# Mutating a minibinder against a Ryr domain protein

The target is a ryanodine receptor Ryr domain-containing protein from Desulfonema ishimotonii.

Target sequence: MKKITVEQAARSFHQHLKAFRESLGDYTLPDWEETTKHNREMGVRFVRYTLANQSITPESHHEKWVANMAKRGWRHGNERNPDKKTHPCMVPWEDLPYHEQAKTVLMIATVNILRPMICDDEEDDEGATAEGGAEEPQSPRPNGNYNSLGRMNVKHMYVTNFM

Starting binder sequence: MSKKKKKRRKKALKKIQKDFEELEKLIIEQAEAFVDGDKKNFDKTLKKIKKVIRRFAKHIKELKDFGSSSKDFRKNFSDYYDFDDD

Here is the predicted structure of the unmutated complex.
Amino acid sequence: MKKITVEQAARSFHQHLKAFRESLGDYTLPDWEETTKHNREMGVRFVRYTLANQSITPESHHEKWVANMAKRGWRHGNERNPDKKTHPCMVPWEDLPYHEQAKTVLMIATVNILRPMICDDEEDDEGATAEGGAEEPQSPRPNGNYNSLGRMNVKHMYVTNFM
Amino acid sequence: MSKKKKKRRKKALKKIQKDFEELEKLIIEQAEAFVDGDKKNFDKTLKKIKKVIRRFAKHIKELKDFGSSSKDFRKNFSDYYDFDDD
């Protein structure tokens, strides 16, 4: 099976996110190679979190983000303001603008599409949780948990999240 | 929501589904090109992916008629989602 690293997967979704934001008039996201070390670390963390939480959806990801921001003292406001700790996206998923929902869907979908090819160097579950090593030789579509595209919830991931 | 509006929404969502079906193929192809050291196919698939993402953004805009929440074209996208880091 062809393999990429967690960092390469993070680079992939970062560049897709950049293209998406630019399509909507936002040119503020640098290329992966030119962004900050902090941003690259956050991208890697996003990939690892998504890999570790196979049931995550765009909505549940958003709800976790809101909860974390609230723990840090942030609340809803019409504009992002770090001094006042307000953020316009601290609303329920159904109240998010479609372009923010789409951003989250694109990020999670990219990781899930790449999931069969990702080799996390810090992951040690493979040896302990292998189910008899029924490995697909090179297929990106294992017959198990990680079907060829998160096939398990494609309609829930790509279209139902815009309800 | 009116029956006509529900039909238009369903059509827009179908376009979005097709965008993701195409993205799936291209993202896998690009990752394979990366693993193979095939710079030409990596760059070629990147261009195609950007084209599909631009089309996806257009289809997201077409959803705007189904609710006032789509009016938020504020330029301050949320940053990467933070998950319990420090």

None of these binders was made or tested, so every structure and binding effect here is a computed prediction.

## Step 1: Binder positions 32 and 53

Introducing Glu32 to Arg and Ile53 to Thr sharply lowers the binder's predicted affinity for the target. The mutant cannot be placed reliably, so only the old contacts offer clues. Glu32, in the first helix, lies against target Lys2, which might repel an arginine. Ile53, in the second helix, covers target His16, Ala19 and Phe20, a largely nonpolar patch that threonine may suit poorly. The starting binder remains the working design.

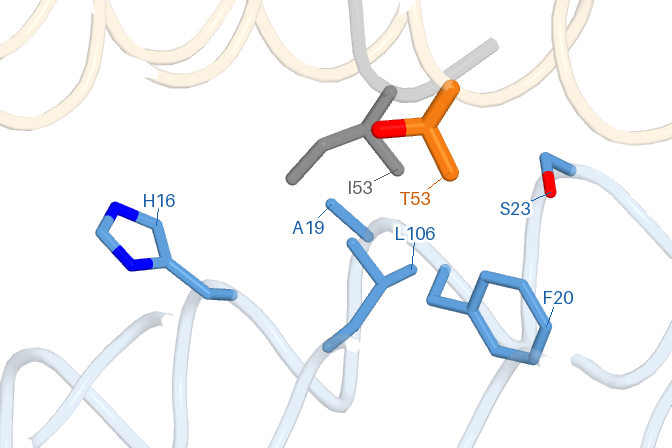
Ile53 to Thr near target His16, Ala19 and Phe20, with the old side chain gray, the new one orange and target residues blue. Each close-up shows one of several predicted models, with close polar atoms joined by dashes; the discussion ignores those that don't recur across predictions.

## Step 2: Binder positions 13, 32, 34 and 69

Together, Leu13 to Tyr, Glu32 to Ile, Phe34 to Asn and Ser69 to Asp are predicted to impair binding severely. In the first helix, the bulkier Tyr13 trades target Phe162 for Val159, and binder Arg9 loses its hydrogen bond to the Phe162 backbone. Asn34 only grazes target Gln8, where the phenylalanine rested. Ile32 still meets target Lys2, and loop position 69 remains unengaged. Weaker contacts at both ends of the helix may explain the drop, and the mutations are discarded.

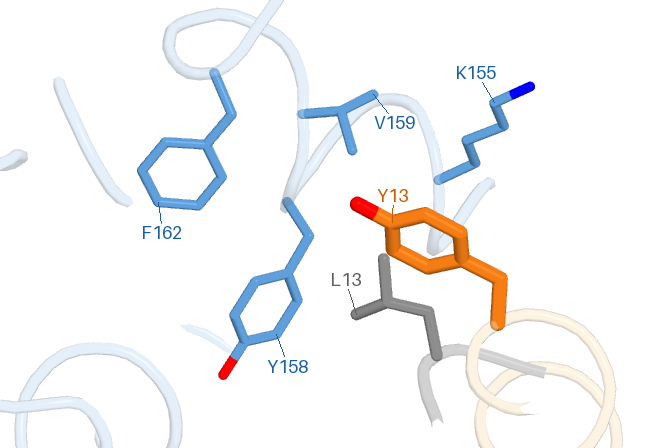
Leu13 to Tyr beside target Tyr158, Val159 and Phe162.

## Step 3: Binder positions 56 and 78

The model's output for Phe56 to Leu with Ser78 to Ala is greatly impaired binding. Phe56, in the second helix, sits against target Phe20 and Ala102, but leucine holds neither. In the tail, the long loop after that helix, Ala78 loses the serine's hydrogen bonds to target Lys103. The binder also repositions. Leucine may be too small for its site, though the two effects cannot be separated. Neither mutation is kept.

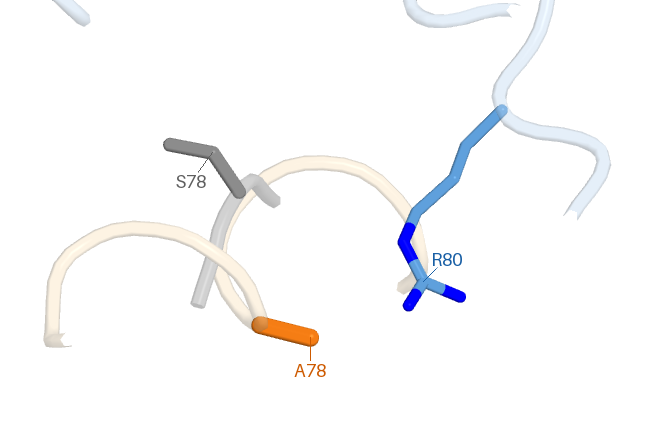
Ser78 to Ala with target Arg80, the old binder overlaid on the new pose.

## Step 4: Binder positions 81 and 82

Under Tyr81 to Glu and Asp82 to Glu, predicted binding is essentially unaffected. Position 81 gives up aromatic contacts with target His61 and Trp65, while position 82 moves its salt bridge from target Arg72 to Arg80. Binder Phe83 picks up Trp65, which suggests that the tail can compensate by swapping partners. The working design is unchanged.

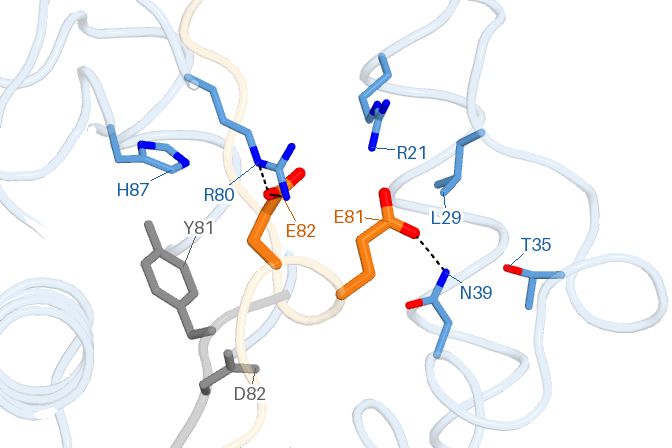
Tyr81 to Glu and Asp82 to Glu near target Asn39 and Arg80, the old binder overlaid on the new pose.

## Step 5: Binder positions 20, 53, 81 and 85

Introducing Phe20 to Ala, Ile53 to Leu, Tyr81 to Glu and Asp85 to Lys lowers the predicted affinity. Binder Phe20, in the first helix, spans target Val105, Leu106, Ala109 and Tyr158, whereas alanine reaches only Tyr158. Leu53 keeps the isoleucine's partners and adds target Leu106. In the tail, Glu81 finds no lasting partner, and Lys85 exchanges a salt bridge with target Arg72 for contact with His38. Uncovering the hydrophobic patch at position 20 is a plausible cause, and the set is dropped.

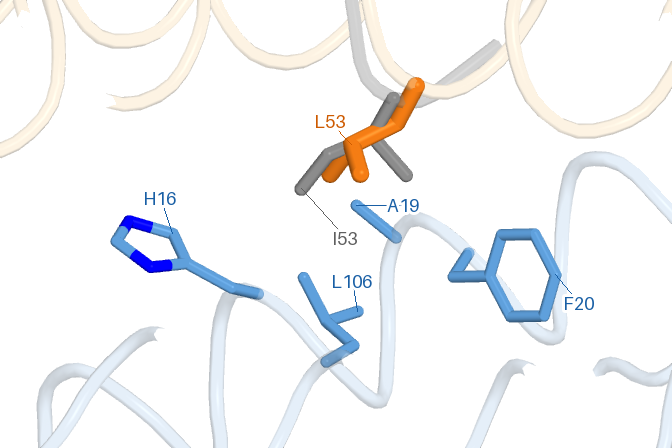
Ile53 to Leu among target His16, Ala19, Phe20 and Leu106.

## Step 6: Binder positions 56 and 74

Phe56 to Tyr with Arg74 to Tyr is predicted to improve binding. Tyr56 keeps its ring against target Phe20 and Ala102, reaches Phe162 and forms a hydrogen bond to the Ala102 backbone. Tyrosine seems well matched to a nonpolar site with a backbone polar group within reach. In the tail, Tyr74 settles against target His99, which the arginine only brushed. Either mutation could contribute, and both enter the working design.

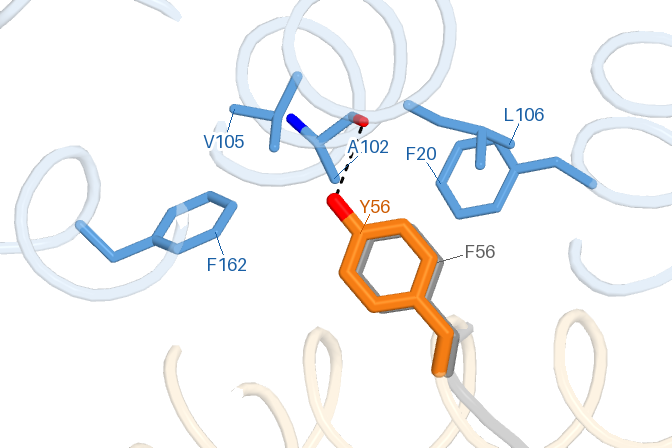
Phe56 to Tyr among target Phe20, Ala102 and Phe162.

## Step 7: Binder positions 64 and 67

For Lys64 to Gln with Gly67 to Asp, the model gives essentially unaltered binding. Both positions, near the end of the second helix, previously just skimmed target Tyr98. Now both lean on it, with Gln64 hydrogen bonding to the target His99 backbone and Asp67 to Tyr98. Such bonds may do little more than replace bonds to water. The pair is not retained.

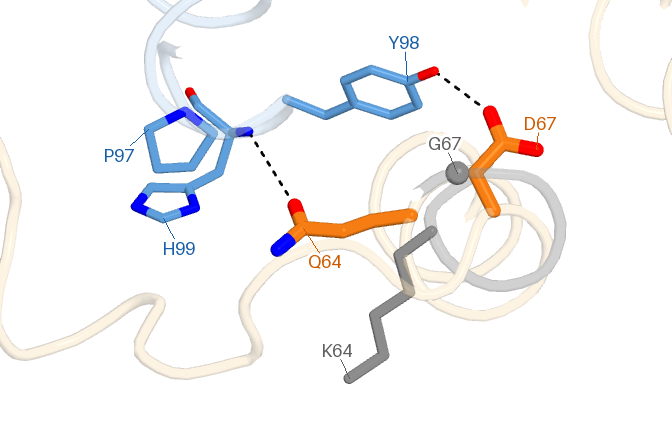
Lys64 to Gln and Gly67 to Asp beside target Tyr98 and His99.

## Step 8: Binder positions 61 and 64

Under Lys61 to Leu and Lys64 to Gln, computed binding stays about the same. Leu61 touches target Leu24, as the lysine did. Gln64 goes from a glancing contact to hydrogen bonds with target Tyr98 and His99, while binder Ile27 loses target Thr110. Extra polar contacts here again bring no evident net gain, and the working design stands.

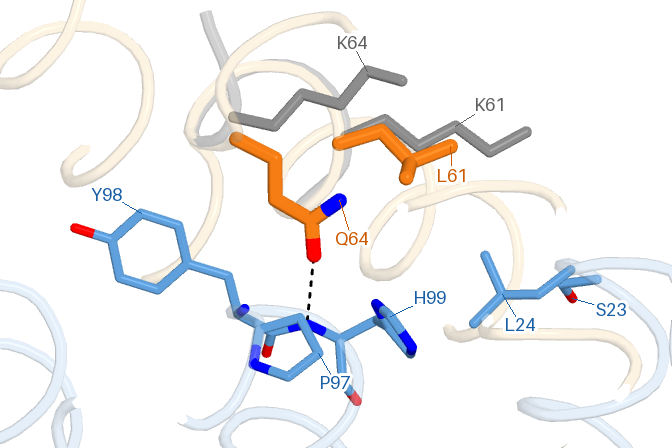
Lys64 to Gln and Lys61 to Leu near target Leu24, Tyr98 and His99.

## Step 9: Binder positions 17, 30, 53 and 77

Introducing Gln17 to Lys, Gln30 to Glu, Ile53 to Leu and Phe77 to Met raises the predicted affinity. In the first helix, the previously idle position 17 now lies along target Tyr158, and Glu30 turns a faint contact with target His16 into a hydrogen bond. Leu53 keeps His16 and trades target Ala19 and Phe20 for Leu106. Met77 leaves the phenylalanine's broad site, including target Arg21, Leu24 and His99, for Leu29.

The binder reseats, bringing its Glu21 to target Lys155 and its Ala57 to target Ser23. The helices may fit better this way, but no single mutation can take the credit. All four are carried forward.

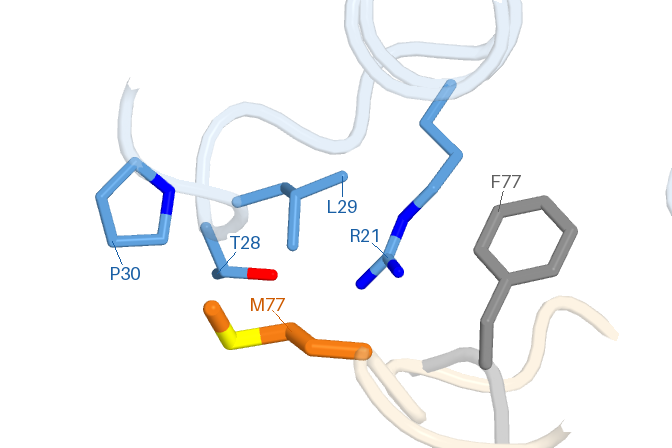
Phe77 to Met near target Arg21 and Leu29, the old binder overlaid on the new pose.

## Step 10: Binder positions 20, 54, 74 and 85

Combining Phe20 to Val, Arg54 to Lys, Tyr74 to Glu and Asp85 to Lys is expected to impair binding. Like alanine earlier, Val20 retains only target Tyr158 from the ring's hydrophobic patch. Tyr74 had come to rest on target Cys89 and Glu100, but Glu74 sits near the like charge of target Asp26. Lys54 and Lys85 hardly engage the target. Lost nonpolar contact and charge repulsion are both credible causes, and the set is rejected.

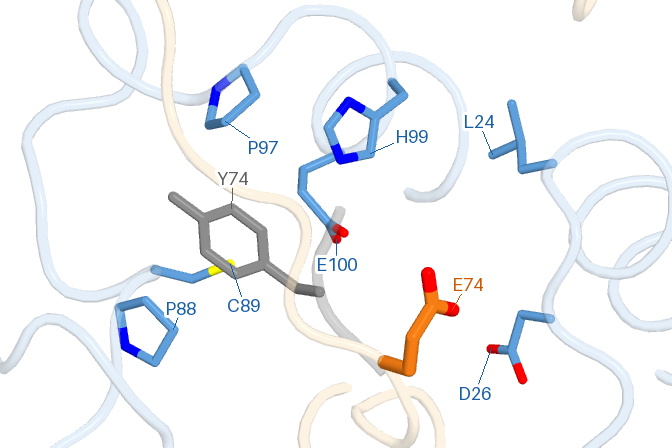
Tyr74 to Glu near target Asp26, Cys89 and Glu100.

## Step 11: Binder positions 76, 78, 80 and 83

The model returns roughly unaltered binding for Asn76 to Tyr, Ser78 to Asn, Tyr80 to Glu and Phe83 to Tyr. The binder moves, and none of these tail residues keeps a stable partner. Position 76 releases target Arg80, position 78 its light touch on Asn39, position 80 Met107, and position 83 Trp65 and Asn68. This stretch apparently contributes little in the working design, which stays as it is.

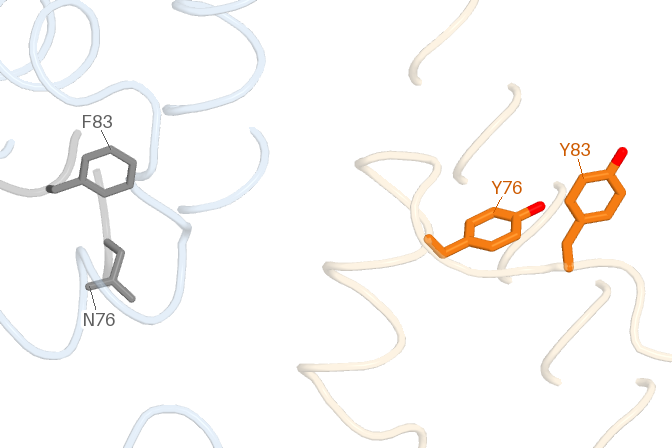
Phe83 to Tyr and Asn76 to Tyr, the old binder overlaid on the new pose, with no target residue near enough to draw.

## Step 12: Binder positions 27, 36, 56 and 67

Under Ile27 to Leu, Asp36 to Ile, Tyr56 to Asn and Gly67 to Arg, predicted binding is much worse. In the first helix, Leu27 keeps target His16 and Ile113 but loses Thr110 and Leu114, and Ile36 forfeits the salt bridge to target Lys2. Asn56 loses the ring's snug fit and the bond to target Ala102. The binder shifts, and a new backbone hydrogen bond from Arg67 to target His99 apparently cannot offset damage to both helices' contacts. Nothing is kept.

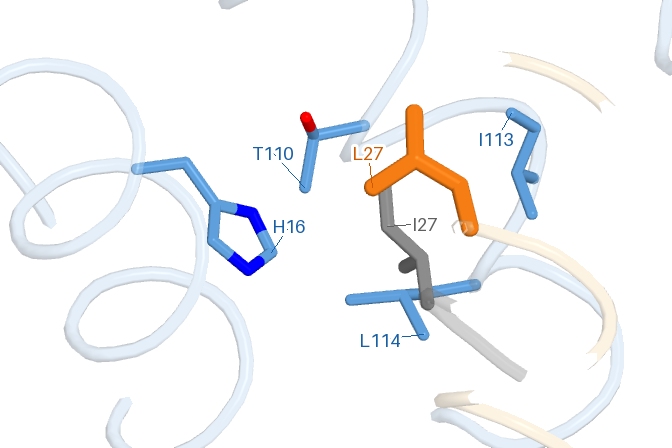
Ile27 to Leu among target His16, Thr110, Ile113 and Leu114.

## Step 13: Binder positions 16, 24, 61 and 82

Introducing Ile16 to Lys, Glu24 to Leu, Lys61 to Arg and Asp82 to Glu greatly lowers the predicted affinity. Lys16, in the first helix, moves from target Tyr158 to Phe162, while Leu24 still meets target Ile113. Arg61 gains a hydrogen bond to the target Ser23 backbone, and Glu82 a salt bridge to target Arg72. However, binder Arg9 and Leu13 both lose Phe162, and Tyr56 loses its bond to target Ala102. A charge at position 16 may disturb this aromatic region. The set is discarded.

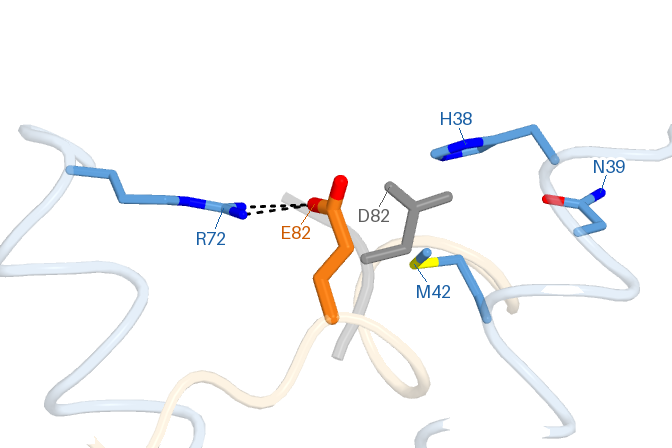
Asp82 to Glu near target Met42 and Arg72.

## Step 14: Binder positions 16 and 20

Ile16 to Phe with Phe20 to Trp is predicted to weaken binding substantially. Phe16 lets go of target Tyr158, and Trp20 keeps only target Val105 and Ala109, losing Leu106, Val154 and Tyr158. The binder is displaced, and its Arg9, Leu13 and Ile60 all part from target Phe162. Enlarging two residues one helical turn apart may overcrowd the site, so the working design keeps the originals.

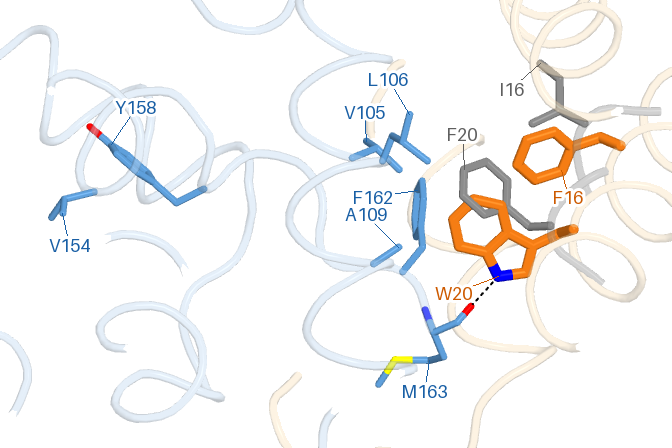
Phe20 to Trp and Ile16 to Phe near target Val105, Ala109, Tyr158 and Phe162.

## Step 15: Binder positions 9, 53, 54 and 83

The modelled result for Arg9 to Glu, Leu53 to Glu, Arg54 to Glu and Phe83 to Leu is severely impaired binding. Glu9 loses the hydrogen bond to the target Phe162 backbone, and binder Leu13 loses Phe162 too. Glu53 bonds to the target Phe20 backbone but places a charge by nonpolar Phe20 and Leu106, which is probably costly. As the binder reorients, Glu54 moves onto target Ser23, and Leu83 leaves target Trp65 and Asn68 for Asn112. None is carried forward.

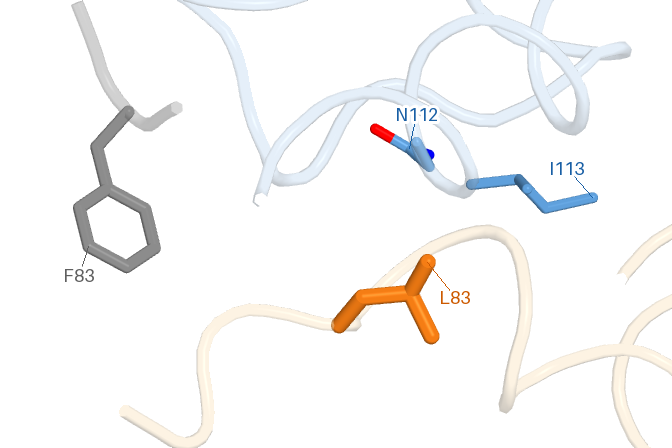
Phe83 to Leu near target Asn112 and Ile113, the old binder overlaid on the new pose.

## Step 16: Binder positions 28, 56, 63 and 73

Under Ile28 to Met, Tyr56 to Phe, Leu63 to Ala and Phe73 to Arg, expected binding is worse. Phe56 keeps the ring contacts but has no hydroxyl to bond with target Ala102. Ala63, late in the second helix, retains target Tyr98 but no longer reaches Phe162. Met28 still meets target Ile113, and Arg73 gives up a marginal contact with target His99. The result fits a useful role for the Tyr56 hydroxyl without isolating it. The mutations are dropped.

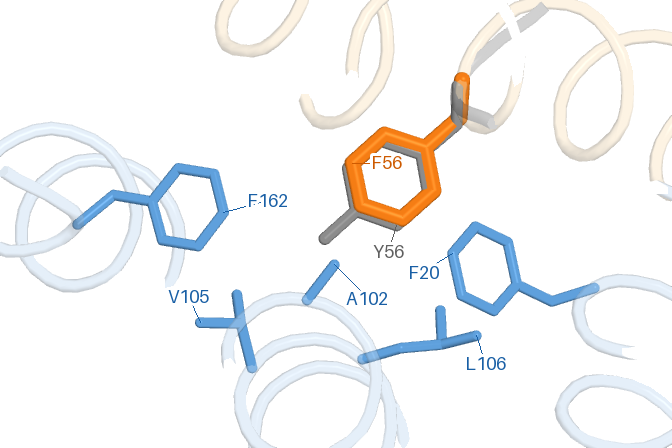
Tyr56 to Phe among target Phe20, Ala102 and Phe162.

## Step 17: Binder positions 64 and 83

Introducing Lys64 to Gln and Phe83 to Leu keeps the predicted affinity about level. Gln64 draws closer to target Tyr98. Leu83 keeps target Trp65, adds Tyr49, His61 and Lys64, and makes a backbone hydrogen bond to Asn68. These added contacts do not explain the flat result, although it suggests Leu83 was not the main problem in step 15. The working design is unchanged.

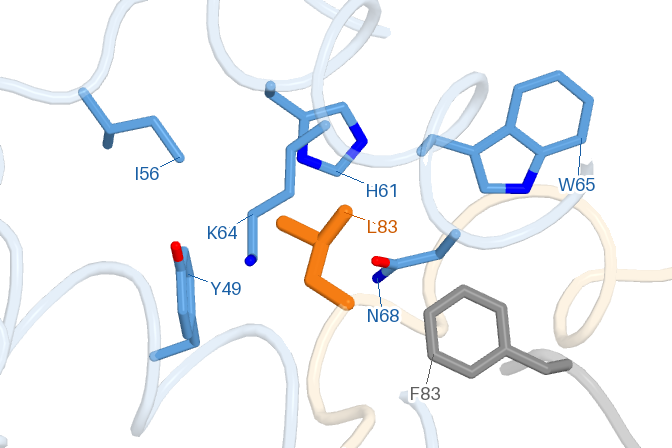
Phe83 to Leu near target Tyr49, His61 and Trp65, the old binder overlaid on the new pose.

## Step 18: Binder positions 77 and 79

Met77 to Leu with Asp79 to Glu is expected to make little difference to binding. Leu77 leaves target Leu29 and merely skirts His87, Glu100 and Lys103. Position 79 exchanges a backbone hydrogen bond to target Trp65 for a salt bridge with Arg80. The binder shifts and sheds some helix contacts, so gains and losses may cancel. Neither mutation is adopted.

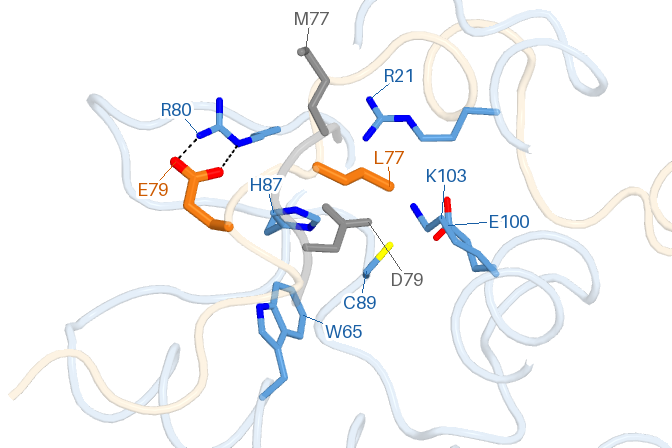
Met77 to Leu and Asp79 to Glu near target Trp65, Arg80, His87, Glu100 and Lys103.

## What the predictions favor

The best design is the one from step 9, with a confidently modelled interface and better predicted binding than the start. It carries Gln17 to Lys, Gln30 to Glu, Ile53 to Leu, Phe56 to Tyr, Arg74 to Tyr and Phe77 to Met.

Final binder sequence: MSKKKKKRRKKALKKIKKDFEELEKLIIEEAEAFVDGDKKNFDKTLKKIKKVLRRYAKHIKELKDFGSSSKDFYKNMSDYYDFDDD

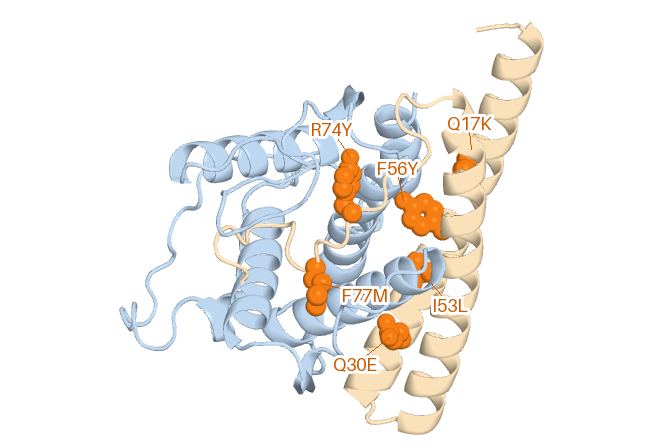
The final complex, with the target pale blue, the binder pale orange and side chains that differ from the start as orange spheres.

The predictions favor two helices with well-fitted hydrophobic side chains, although mutations always came in groups and individual roles are inferred. The first helix needs phenylalanine at binder position 20, over target Val105, Leu106, Ala109 and Tyr158. Aliphatic residues suit positions 13, 16 and 27, against target Phe162, Tyr158 and the Ile113 patch respectively. Binder Arg9, Glu30 and Asp36 add polar links to the target's Phe162 backbone, His16 and Lys2.

In the second helix, the predictions favor leucine at 53, by target His16 and Leu106, and tyrosine at 56, with its ring on target Phe20 and a hydrogen bond to Ala102. Binder Ile60 and Leu63 cover target Tyr98 and Phe162. In the tail, tyrosine suits position 74, while positions 76 to 83 appear tolerant.

The changes to avoid are resizing binder Phe20, shrinking the ring at 56, putting polar or charged residues at 16 or 53, placing an acid at 74 near target Asp26, and loosening the helices' hold on target Phe162. Extra polar contacts at binder position 64 or in the far tail offer little predicted gain.